User: The target is a lysozyme inhibitor LprI-like N-terminal domain-containing protein from Hydrogenophaga.

Target sequence: MRRLAALLCLSLVVTASAAQAPDDLPKDCAKAETQRQLTACAYRDFEHAQAAYAAVFRDLAAGLDTARRTLLRTAQKDWLEYRTSTCEFEASAVRGGSAEPMVRLQCQTRVTRERTNELRRQLNCPEGDLSCLRPVRP

Starting antibody Fv, numbered sequentially along each chain: VH: EVQLQQSGPELEKPGASVKISCMASGYTLTISDINWVKQSNGKSLEWIGNISLEYGLSRYNQKFKDKATLTVDKSSSTAYMQLKSLTSEDSAVYYCARSEYDFEDYLGIEYWGQGTSVTVSS VL: DIVMTQSPATLSVTPGDRVSLSCRASQSIGKELHWYQQKSHESPRLLIKYATLSVIPSRFSGSGSGSDFTLSINSVEPEDVGVYYCQNNKEFPLTFGSGTKLEIK

This is the structural model for those sequences.
């Protein structure tokens, strides 16, 4: 049984306060024109990705015993180093240019969202999956 | 270890401007913002705004948008807040503080500077 | 703006007492709430992040979610004298409660 639903279940209730965005942020990021505006939009996207990641990590860690939490923290430390190195590599194509911060932030956002999905799979792990690290509740 | 060191006390006259510095030291793996907070009469805390040390991108509480200007010097890891057109209402202690999301790996503890007293007298 | 309401304004206690400080948000903020302690002539210090996560294992614990939050001190010591603030971390502008002053009889 395949469930192909792209479940947009809970994301629609959370609204970012547009009045609190960075001052350089254009009202509509699809219309950003200057490099500073583009970088500000990338920064906002990264902040949102970090917040989503942190929430999933906290939920997952809270359900683990100490030994499993230690393993998770080790994996996370290695992942942060991977994100740094990978995004340094991708940003090197524009090193020294005004777009370098934006490219680095866009890379960091992508890698962070991918990791968040990996952690979310563990959080929502079905009964009977041998790769589940969280105990199944009765 | 992350530390925030603020510049010393200021005594100014109404109408003047003052610029407070906040130097961040210590290494961090994540992007973080320097927040500025006003404490009036030793009690109420008000968030003024924040600024990214890395990118110089700032946010303001609308209450302070015409009063405060946030800037950074990336090479010295120093954030600045300038207060303009000072009045007695601006007499307060001003803090900088670093706010971070909880990434379990390395970063955790939000730090506050020691505070900068600004006194505006006639 | 999210208004943070703290009660009581002042709490006078005897060392060893268990005490609870209340913080209410004007709208739901989930677990996006931090607690700070400020001792006389010092900067604020983060005690509890995300409503329940203690920064250092201590006599302080946090509880609550949504709009009602509690900071608990399971055995007050004289060194705990100070003002305790809650802070909305859900959205900008970040906002603080007016504080609860803890003092020893």
């Amino acid at each position: 049984m395949r469930r192909l639903a792209a479940l947009l279940c809970l994301s629609l209730v959370v609204t970012a306060s547009a009045a609190q965005a960075p001052d350089d942020l254009p009202k509509d990021c699809a219309k950003a024109e200057t490099q500073r505006q583009l970088t500000a939009c990338a920064y906002r996207d990264f902040e949102h990705a970090q917040a989503a990641y942190a929430a999933v990590f906290r939920d997952l860690a809270a359900g683990l015993d100490t030994a499993r939490r230690t393993l998770l923290r080790t994996a996370q430390k290695d992942w942060l180093e991977y994100r740094t190195s990978t995004c340094e590599f991708e940003a090197s194509a524009v090193r020294g240019g005004s777009a370098e911060p934006m490219v680095r932030l866009q890379c960091q956002t992508r890698v962070t969202r991918e990791r968040t999905n990996e952690l979310r799979r563990q959080l929502n792990c079905p009964e009977g999956d041998l790769s589940c690290l969280r105990p199944v509740r009765p | 270890e992350v530390q925030l060191q603020q510049s010393g006390p200021e005594l100014e006259k109404p109408g003047a401007s003052v610029k407070i510095s906040c130097m961040a030291s210590g290494y961090t793996l994540t992007i973080s913002d320097i927040n500025w907070v006003k404490q009036s009469n030793g009690k109420s805390l008000e968030w003024i705004g924040n600024i990214s040390l890395e990118y110089g991108l700032s946010r303001y509480n609308q209450k302070f948008k015409d009063k405060a200007t946030l800037t950074v010097d990336k090479s010295s890891s120093t954030a600045y807040m300038q207060l303009k057109s000072l009045t007695s209402e601006d007499s307060a202690v001003y803090y900088c503080a670093r706010s971070e999301y909880d990434f379990e790996d390395y970063l955790g503890i939000e730090y506050w500077g020691q505070g900068t007293s600004v006194t505006v007298s006639s | 703006d999210i208004v943070m309401t703290q009660s009581p304004a002042t709490l006078s206690v005897t060392p060893g007492d268990r005490v609870s400080l209340s913080c209410r948000a004007s709208q739901s903020i989930g677990k996006e709430l931090h607690w700070y302690q400020q001792k006389s002539h010092e900067s604020p210090r983060l005690l509890i992040k995300y409503a329940t996560l203690s920064v250092i294992p201590s006599r302080f614990s946090g509880s609550g979610s949504g709009s009602d939050f509690t900071l608990s001190i399971n055995s007050v010591e004289p060194e705990d004298v100070g003002v305790y603030y809650c802070q909305n971390n859900k959205e900008f502008p970040l906002t603080f409660g007016s504080g609860t002053k803890l003092e020893i009889k």

Reply: The structures and binding effects that follow, however plausible, are computed rather than measured.

User: What does heavy L57N + heavy R59Q + light F92K do?

Reply: In CDR-H2, Leu57 rests on target Asp24, Ala40 and Tyr43, while Arg59 touches target Pro22 and pairs with Glu47. Light Phe92 meets target Gln20. The predicted loss is large, and no reliable pose emerges. Losing two hydrophobic side chains and a salt bridge together probably removes too much support.

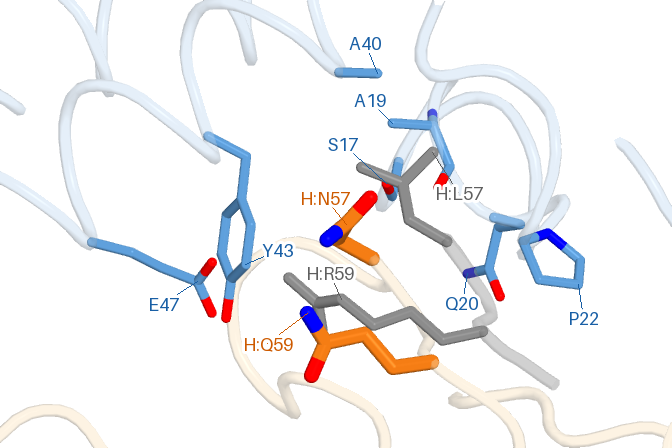
Heavy L57N + R59Q near target Pro22, Ala40, Tyr43 and Glu47, with old side chains gray, new ones orange and target residues blue. Each close-up shows one of several predicted models, with close polar atoms joined by dashes; the discussion ignores those that don't recur across predictions.

User: And heavy D105S?

Reply: This CDR-H3 aspartate has no steady target contact, and the prediction is essentially unchanged. Serine grazes target Gln50 and Ala54. Heavy Tyr101 and Asp102 gain hydrogen bonds to target Glu47 and Gln50, without net benefit.

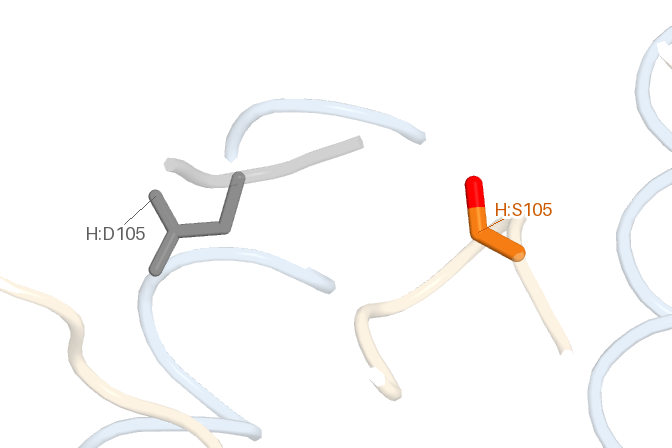
Heavy D105S, with the old binder laid onto the new pose.

User: What about heavy Y106F, next door?

Reply: Tyr106 also lacks a steady partner. The mutation is predicted to stabilize the complex, and this mutant becomes the reference. The pose shifts: Phe106 settles against target Gln50, Tyr53, Ala54, Phe57, Gln76 and Leu80, and its backbone hydrogen-bonds to Arg58. Heavy Tyr101 and Leu107 gain packing too. Burying a ring in this partly hydrophobic helical patch probably explains the gain.

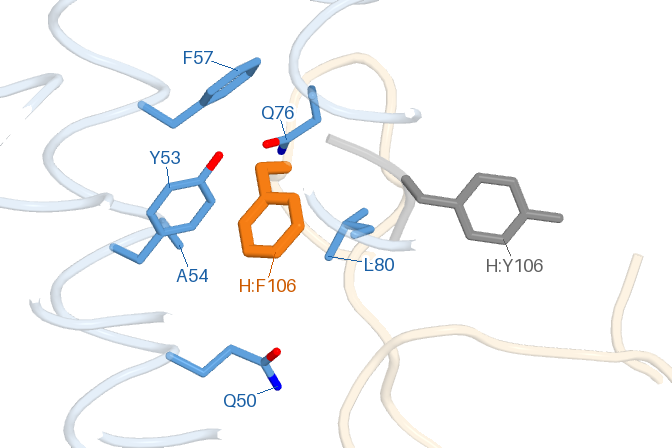
Heavy Y106F among target Tyr53, Ala54, Phe57 and Leu80, with the poses overlaid.

User: How does heavy L57Y + heavy F103L + light E91D fare?

Reply: Leu57 lies against target Asp24, Thr39, Ala40 and Tyr43. Heavy Phe103 skims target Gln76 and Leu80, and light Glu91 has no lasting contact. The calculation disfavors this mutant. Tyr57 hydrogen-bonds to the backbone of target Arg36 and Ala40, and Leu103 remains peripheral. As the pose moves, heavy Glu104 loses its backbone bond to target Arg73 and heavy Phe106 leaves target Gln50, which may outweigh the new bonds.

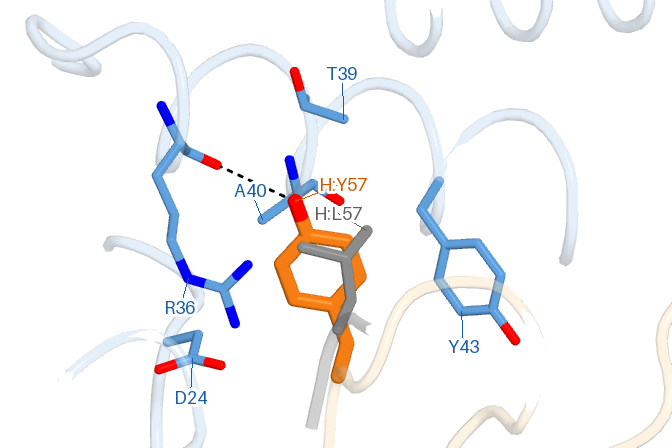
Heavy L57Y beside target Arg36, Thr39, Ala40 and Tyr43.

User: And heavy S58T + heavy F103L + light E91D?

Reply: Ser58 makes a backbone hydrogen bond to target Asp24, and the other two start as before. The predicted effect is positive, and all three enter the reference. In a shifted pose, Thr58 adds a second bond to target Asp24, while the backbones of heavy Leu103 and Tyr60 bond to target Gln76 and Asp23. Light Asp91 stays uninvolved. The added bonds may help, though no mutation is isolated.

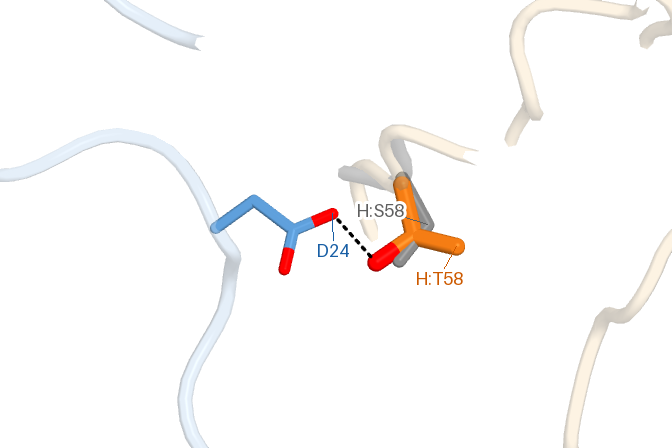
Heavy S58T next to target Asp24.

User: What happens with heavy I31V + E54D + L57Y?

Reply: Ile31, in CDR-H1, touches target Tyr43, Phe46 and Glu47. Glu54 has no stable partner, and Leu57 covers target Asp24, Arg36, Thr39, Ala40 and Tyr43. This is a much poorer predicted binder. Val31 retains only target Phe46, Asp54 adds nothing, and Tyr57 bonds to the target Ala40 backbone. Heavy Gly56, Thr58 and Tyr60 lose their backbone bonds as the pose changes, suggesting a loosened CDR-H2.

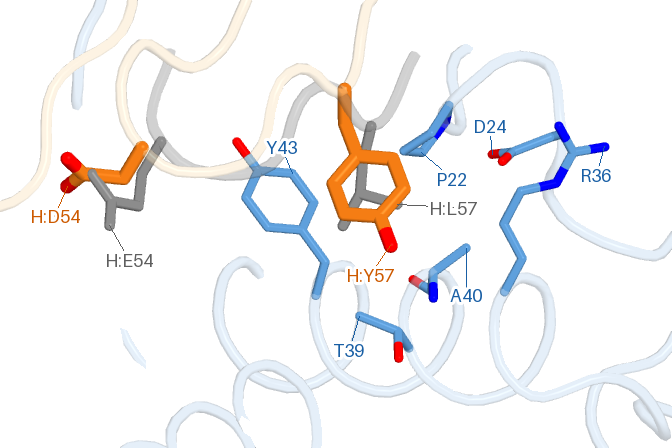
Heavy L57Y + E54D near target Pro22, Arg36, Ala40 and Tyr43.

User: And heavy L57Y + G108F + E110L?

Reply: Leu57 has those same contacts, while Gly108 and Glu110 in CDR-H3 have no steady ones. A predicted gain makes this the reference. Tyr57 lies along target Arg36, Thr39, Ala40 and Tyr43, bonding to the Arg36 and Ala40 backbone. The pose shifts, costing heavy Gly56 and Thr58 their backbone bonds, but light Glu32 and Tyr50 engage target Arg58. Phe108 and Leu110 stay off the interface and may act through loop shape. Given its earlier showings, Tyr57 cannot claim the credit alone.

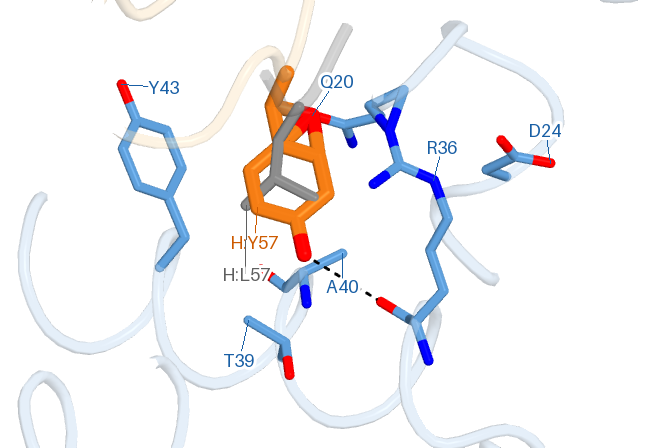
Heavy L57Y along target Arg36, Thr39, Ala40 and Tyr43.

User: What of heavy T30S + D33W + G56A?

Reply: Thr30 brushes target Gln50, Leu80 and Arg83, and Gly56 brushes Arg36. Asp33 hydrogen-bonds to target Tyr43, close to the like-charged Glu47. The mutant is predicted to destabilize the complex severely and has no dependable pose. Tryptophan may be too bulky for the aspartate's polar site.

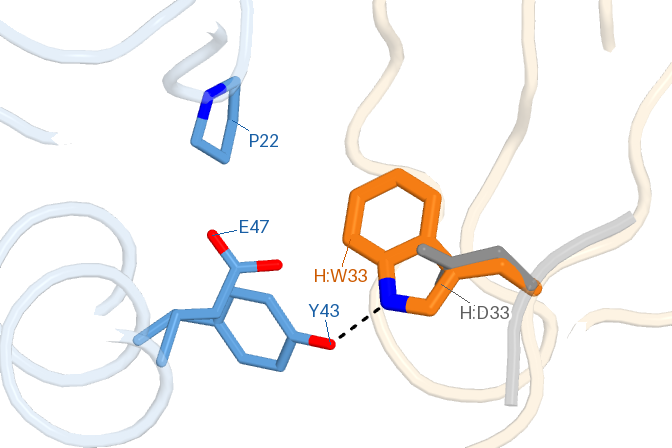
Heavy D33W near target Pro22, Tyr43 and Glu47.

User: Next, heavy R59W + D105Y + F106L?

Reply: Arg59 pairs with target Glu47 despite nearby Arg44, Asp105 now pairs with target Arg73, and Phe106 fills the patch around target Tyr53. The predicted effect is strongly negative, with no trustworthy pose. Giving up two salt bridges and the ring at once is the likely cause.

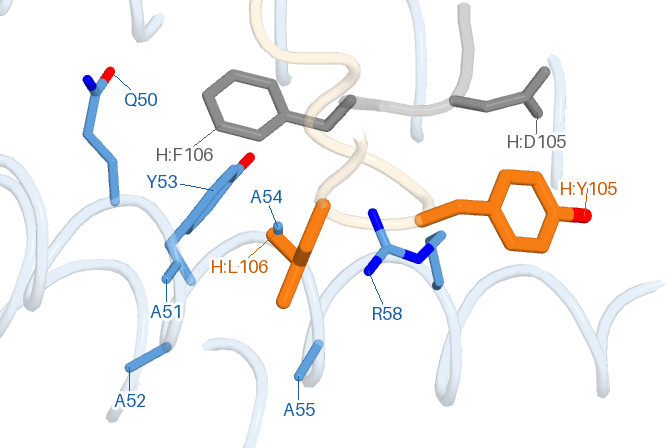
Heavy F106L + D105Y laid onto the reference pose near target Gln50, Tyr53, Ala54 and Arg58.

User: How about heavy S52H + T58H + L103P?

Reply: Ser52 sits against target Tyr43, Thr58 only skims target Pro22, and the Leu103 backbone bonds to target Gln76. The result is a predicted loss. His52 and Pro103 keep those contacts, and His58 gains hydrogen bonds to target Asp23. However, heavy Tyr57 loses its bond to target Arg36, perhaps because larger neighbors displace it.

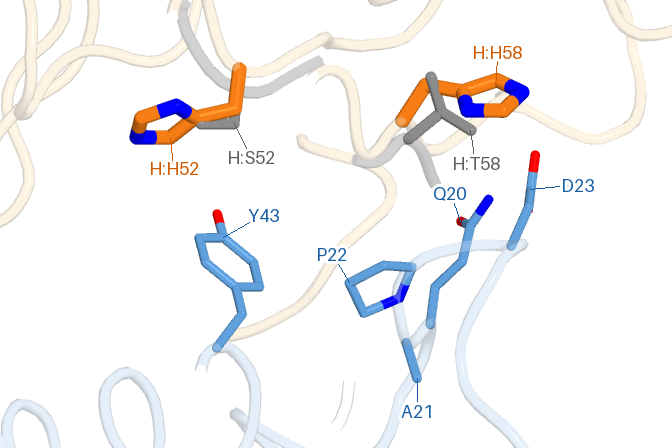
Heavy T58H + S52H beside target Pro22, Asp23 and Tyr43.

User: And heavy L29F + heavy Y57V + light Y50I?

Reply: Leu29 touches target Leu80 and Glu81, and its backbone bonds to Arg83. Tyr57 holds the helix around target Ala40, and light Tyr50 leans on target Arg58. The calculation strongly disfavors the mutant. The pose moves, Phe29 disengages, and Val57 keeps only packing against target Ala40 and Tyr43. Ile50 hardly reaches target Arg58, whose salt bridge to light Glu32 disappears. Weakening three separate sites probably adds up.

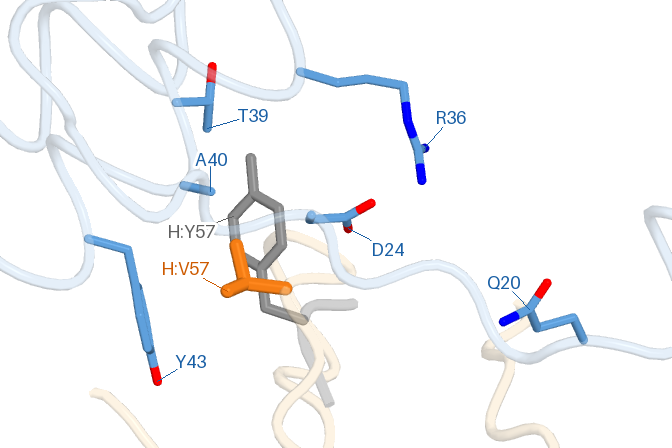
Heavy Y57V near target Arg36, Ala40 and Tyr43.

User: What does heavy G56Q + E104M + F106M do?

Reply: Gly56 grazes target Arg36, Glu104 packs against target Arg73 and bonds to it through the backbone, and Phe106 occupies its patch. The predicted effect is neutral, so the reference stands. Gln56 and Met104 preserve the old contacts, while Met106 covers target Tyr53, Ala54, Phe57 and Gln76. This suggests that 104 needs no charge and 106 accepts a flexible hydrophobic side chain.

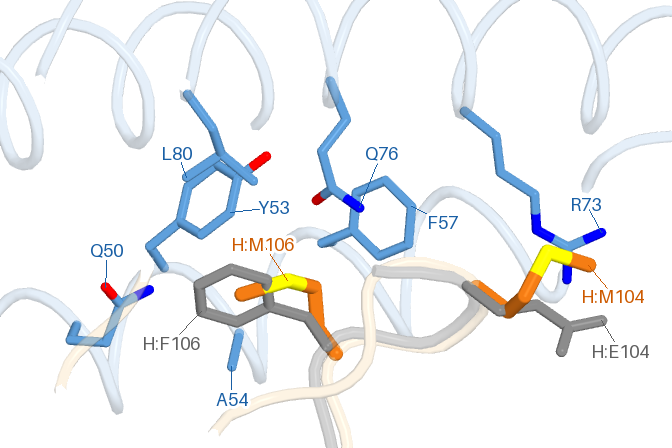
Heavy F106M + E104M among target Tyr53, Phe57, Arg73 and Gln76.

User: And heavy G56Q + R59K + D105E?

Reply: Gly56 is at the edge of target Arg36, while Arg59 and Asp105 pair with target Glu47 and Arg73. This is a poorer predicted binder. Both salt bridges survive, but Gln56 makes no steady contact and the pose shifts. Heavy Leu29 loses its bond to target Arg83, and heavy Glu104 its packing on target Arg73. Side-chain geometry may matter as well as charge.

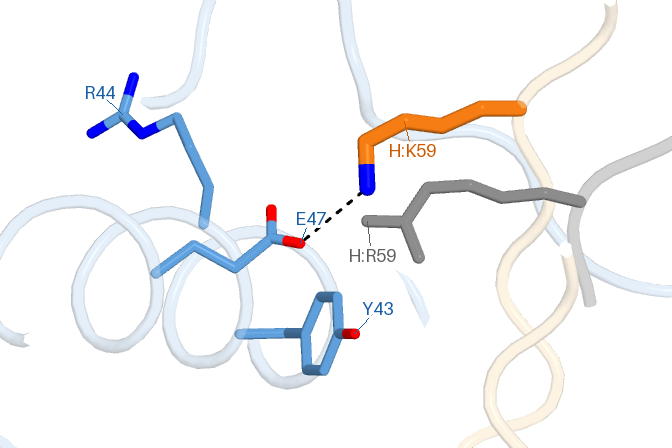
Heavy R59K beside target Tyr43, Arg44 and Glu47.

User: What about heavy D33M + S52F + G56S?

Reply: Asp33 and Ser52 both meet target Tyr43, and Gly56 skims target Arg36. The mutant is predicted to destabilize the complex. Met33 loses the hydrogen bond, and Ser56 has no lasting contact. Phe52 packs against target Tyr43, but heavy Tyr55 leaves that ring and heavy Tyr57 loses both bonds to the target backbone. Crowding is a plausible explanation.

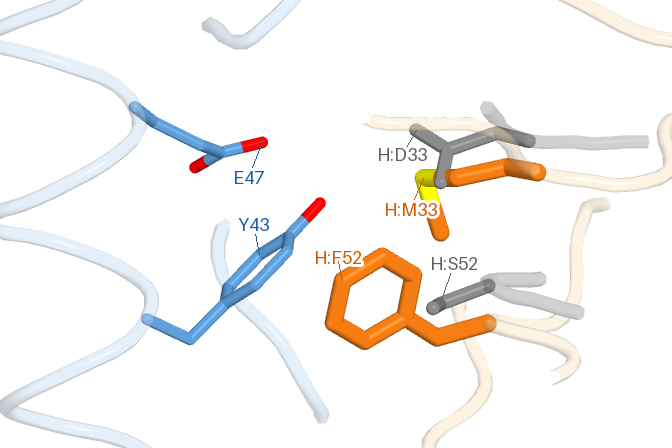
Heavy D33M + S52F near target Tyr43 and Glu47.

User: And heavy Y57L + T58S + F106Y?

Reply: These restore starting residues where Tyr57 grips the helix around target Ala40, Thr58 brushes target Pro22, and Phe106 sits by target Tyr53. The calculation finds little difference, and the reference is kept. Leu57 packs without hydrogen bonds, and Ser58 stays peripheral. Tyr106 occupies the same patch and bonds to target Gln50, while heavy Glu54 pairs with target Arg104, possibly compensating. In this background, either ring seems to fit.

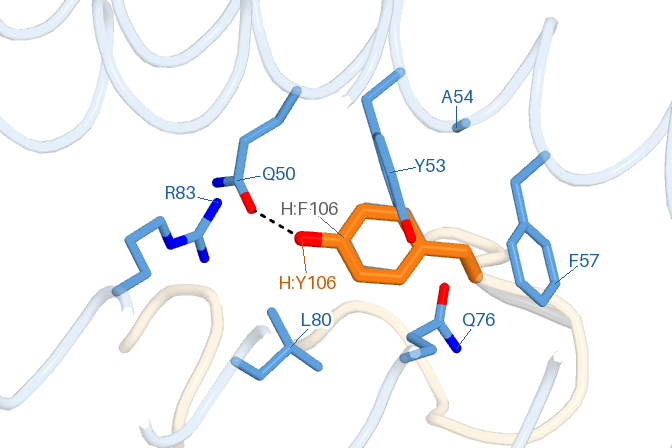
Heavy F106Y among target Gln50, Tyr53, Ala54 and Leu80.

User: How does heavy G56L + E104R + D105E fare?

Reply: Gly56 lightly touches target Arg36, and Glu104 and Asp105 both engage target Arg73. The predicted loss is large, with no credible pose. The new arginine may repel target Arg73, although the other mutations could contribute.

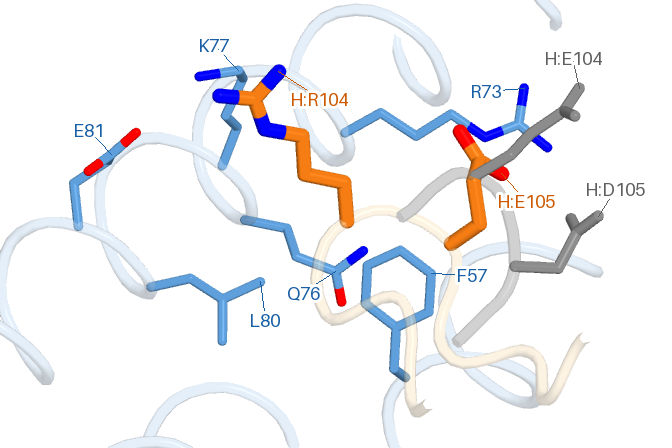
Heavy E104R + D105E laid onto the reference pose near target Arg73, Gln76 and Lys77.

User: Which design is best overall, and what does this target want?

Reply: The best carries heavy L57Y + S58T + F103L + Y106F + G108F + E110L and light E91D. It is a far better predicted binder than the start, with a confidently modelled interface.

Final sequence: VH: EVQLQQSGPELEKPGASVKISCMASGYTLTISDINWVKQSNGKSLEWIGNISLEYGYTRYNQKFKDKATLTVDKSSSTAYMQLKSLTSEDSAVYYCARSEYDLEDFLFILYWGQGTSVTVSS VL: DIVMTQSPATLSVTPGDRVSLSCRASQSIGKELHWYQQKSHESPRLLIKYATLSVIPSRFSGSGSGSDFTLSINSVEPEDVGVYYCQNNKDFPLTFGSGTKLEIK

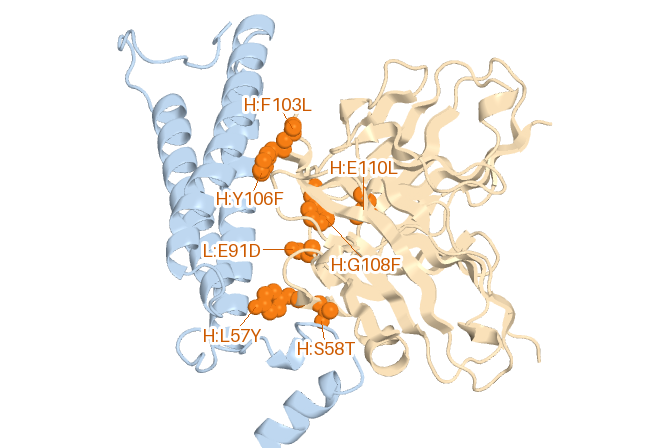
The final complex, with the target pale blue, the binder pale orange and mutated side chains as orange spheres.

The predictions favor an aromatic ring, or possibly methionine, at heavy 106, buried by target Tyr53, Ala54 and Leu80. Around target Tyr43, they favor tyrosine or leucine at heavy 57, supported by heavy Tyr55 and small polar residues at heavy 33 and 52. Heavy Leu29 and Ile31 add hydrophobic packing. Opposite charges complete the interface: heavy Arg59 with target Glu47, heavy Asp105 with target Arg73, and light Glu32, aided by light Tyr50, with target Arg58.

They disfavor mutants with bulk at heavy 33 or 52, short side chains at heavy 57, a replacement for heavy Arg59, or a positive charge facing target Arg73. Because these mutations come in groups, each individual preference remains an inference.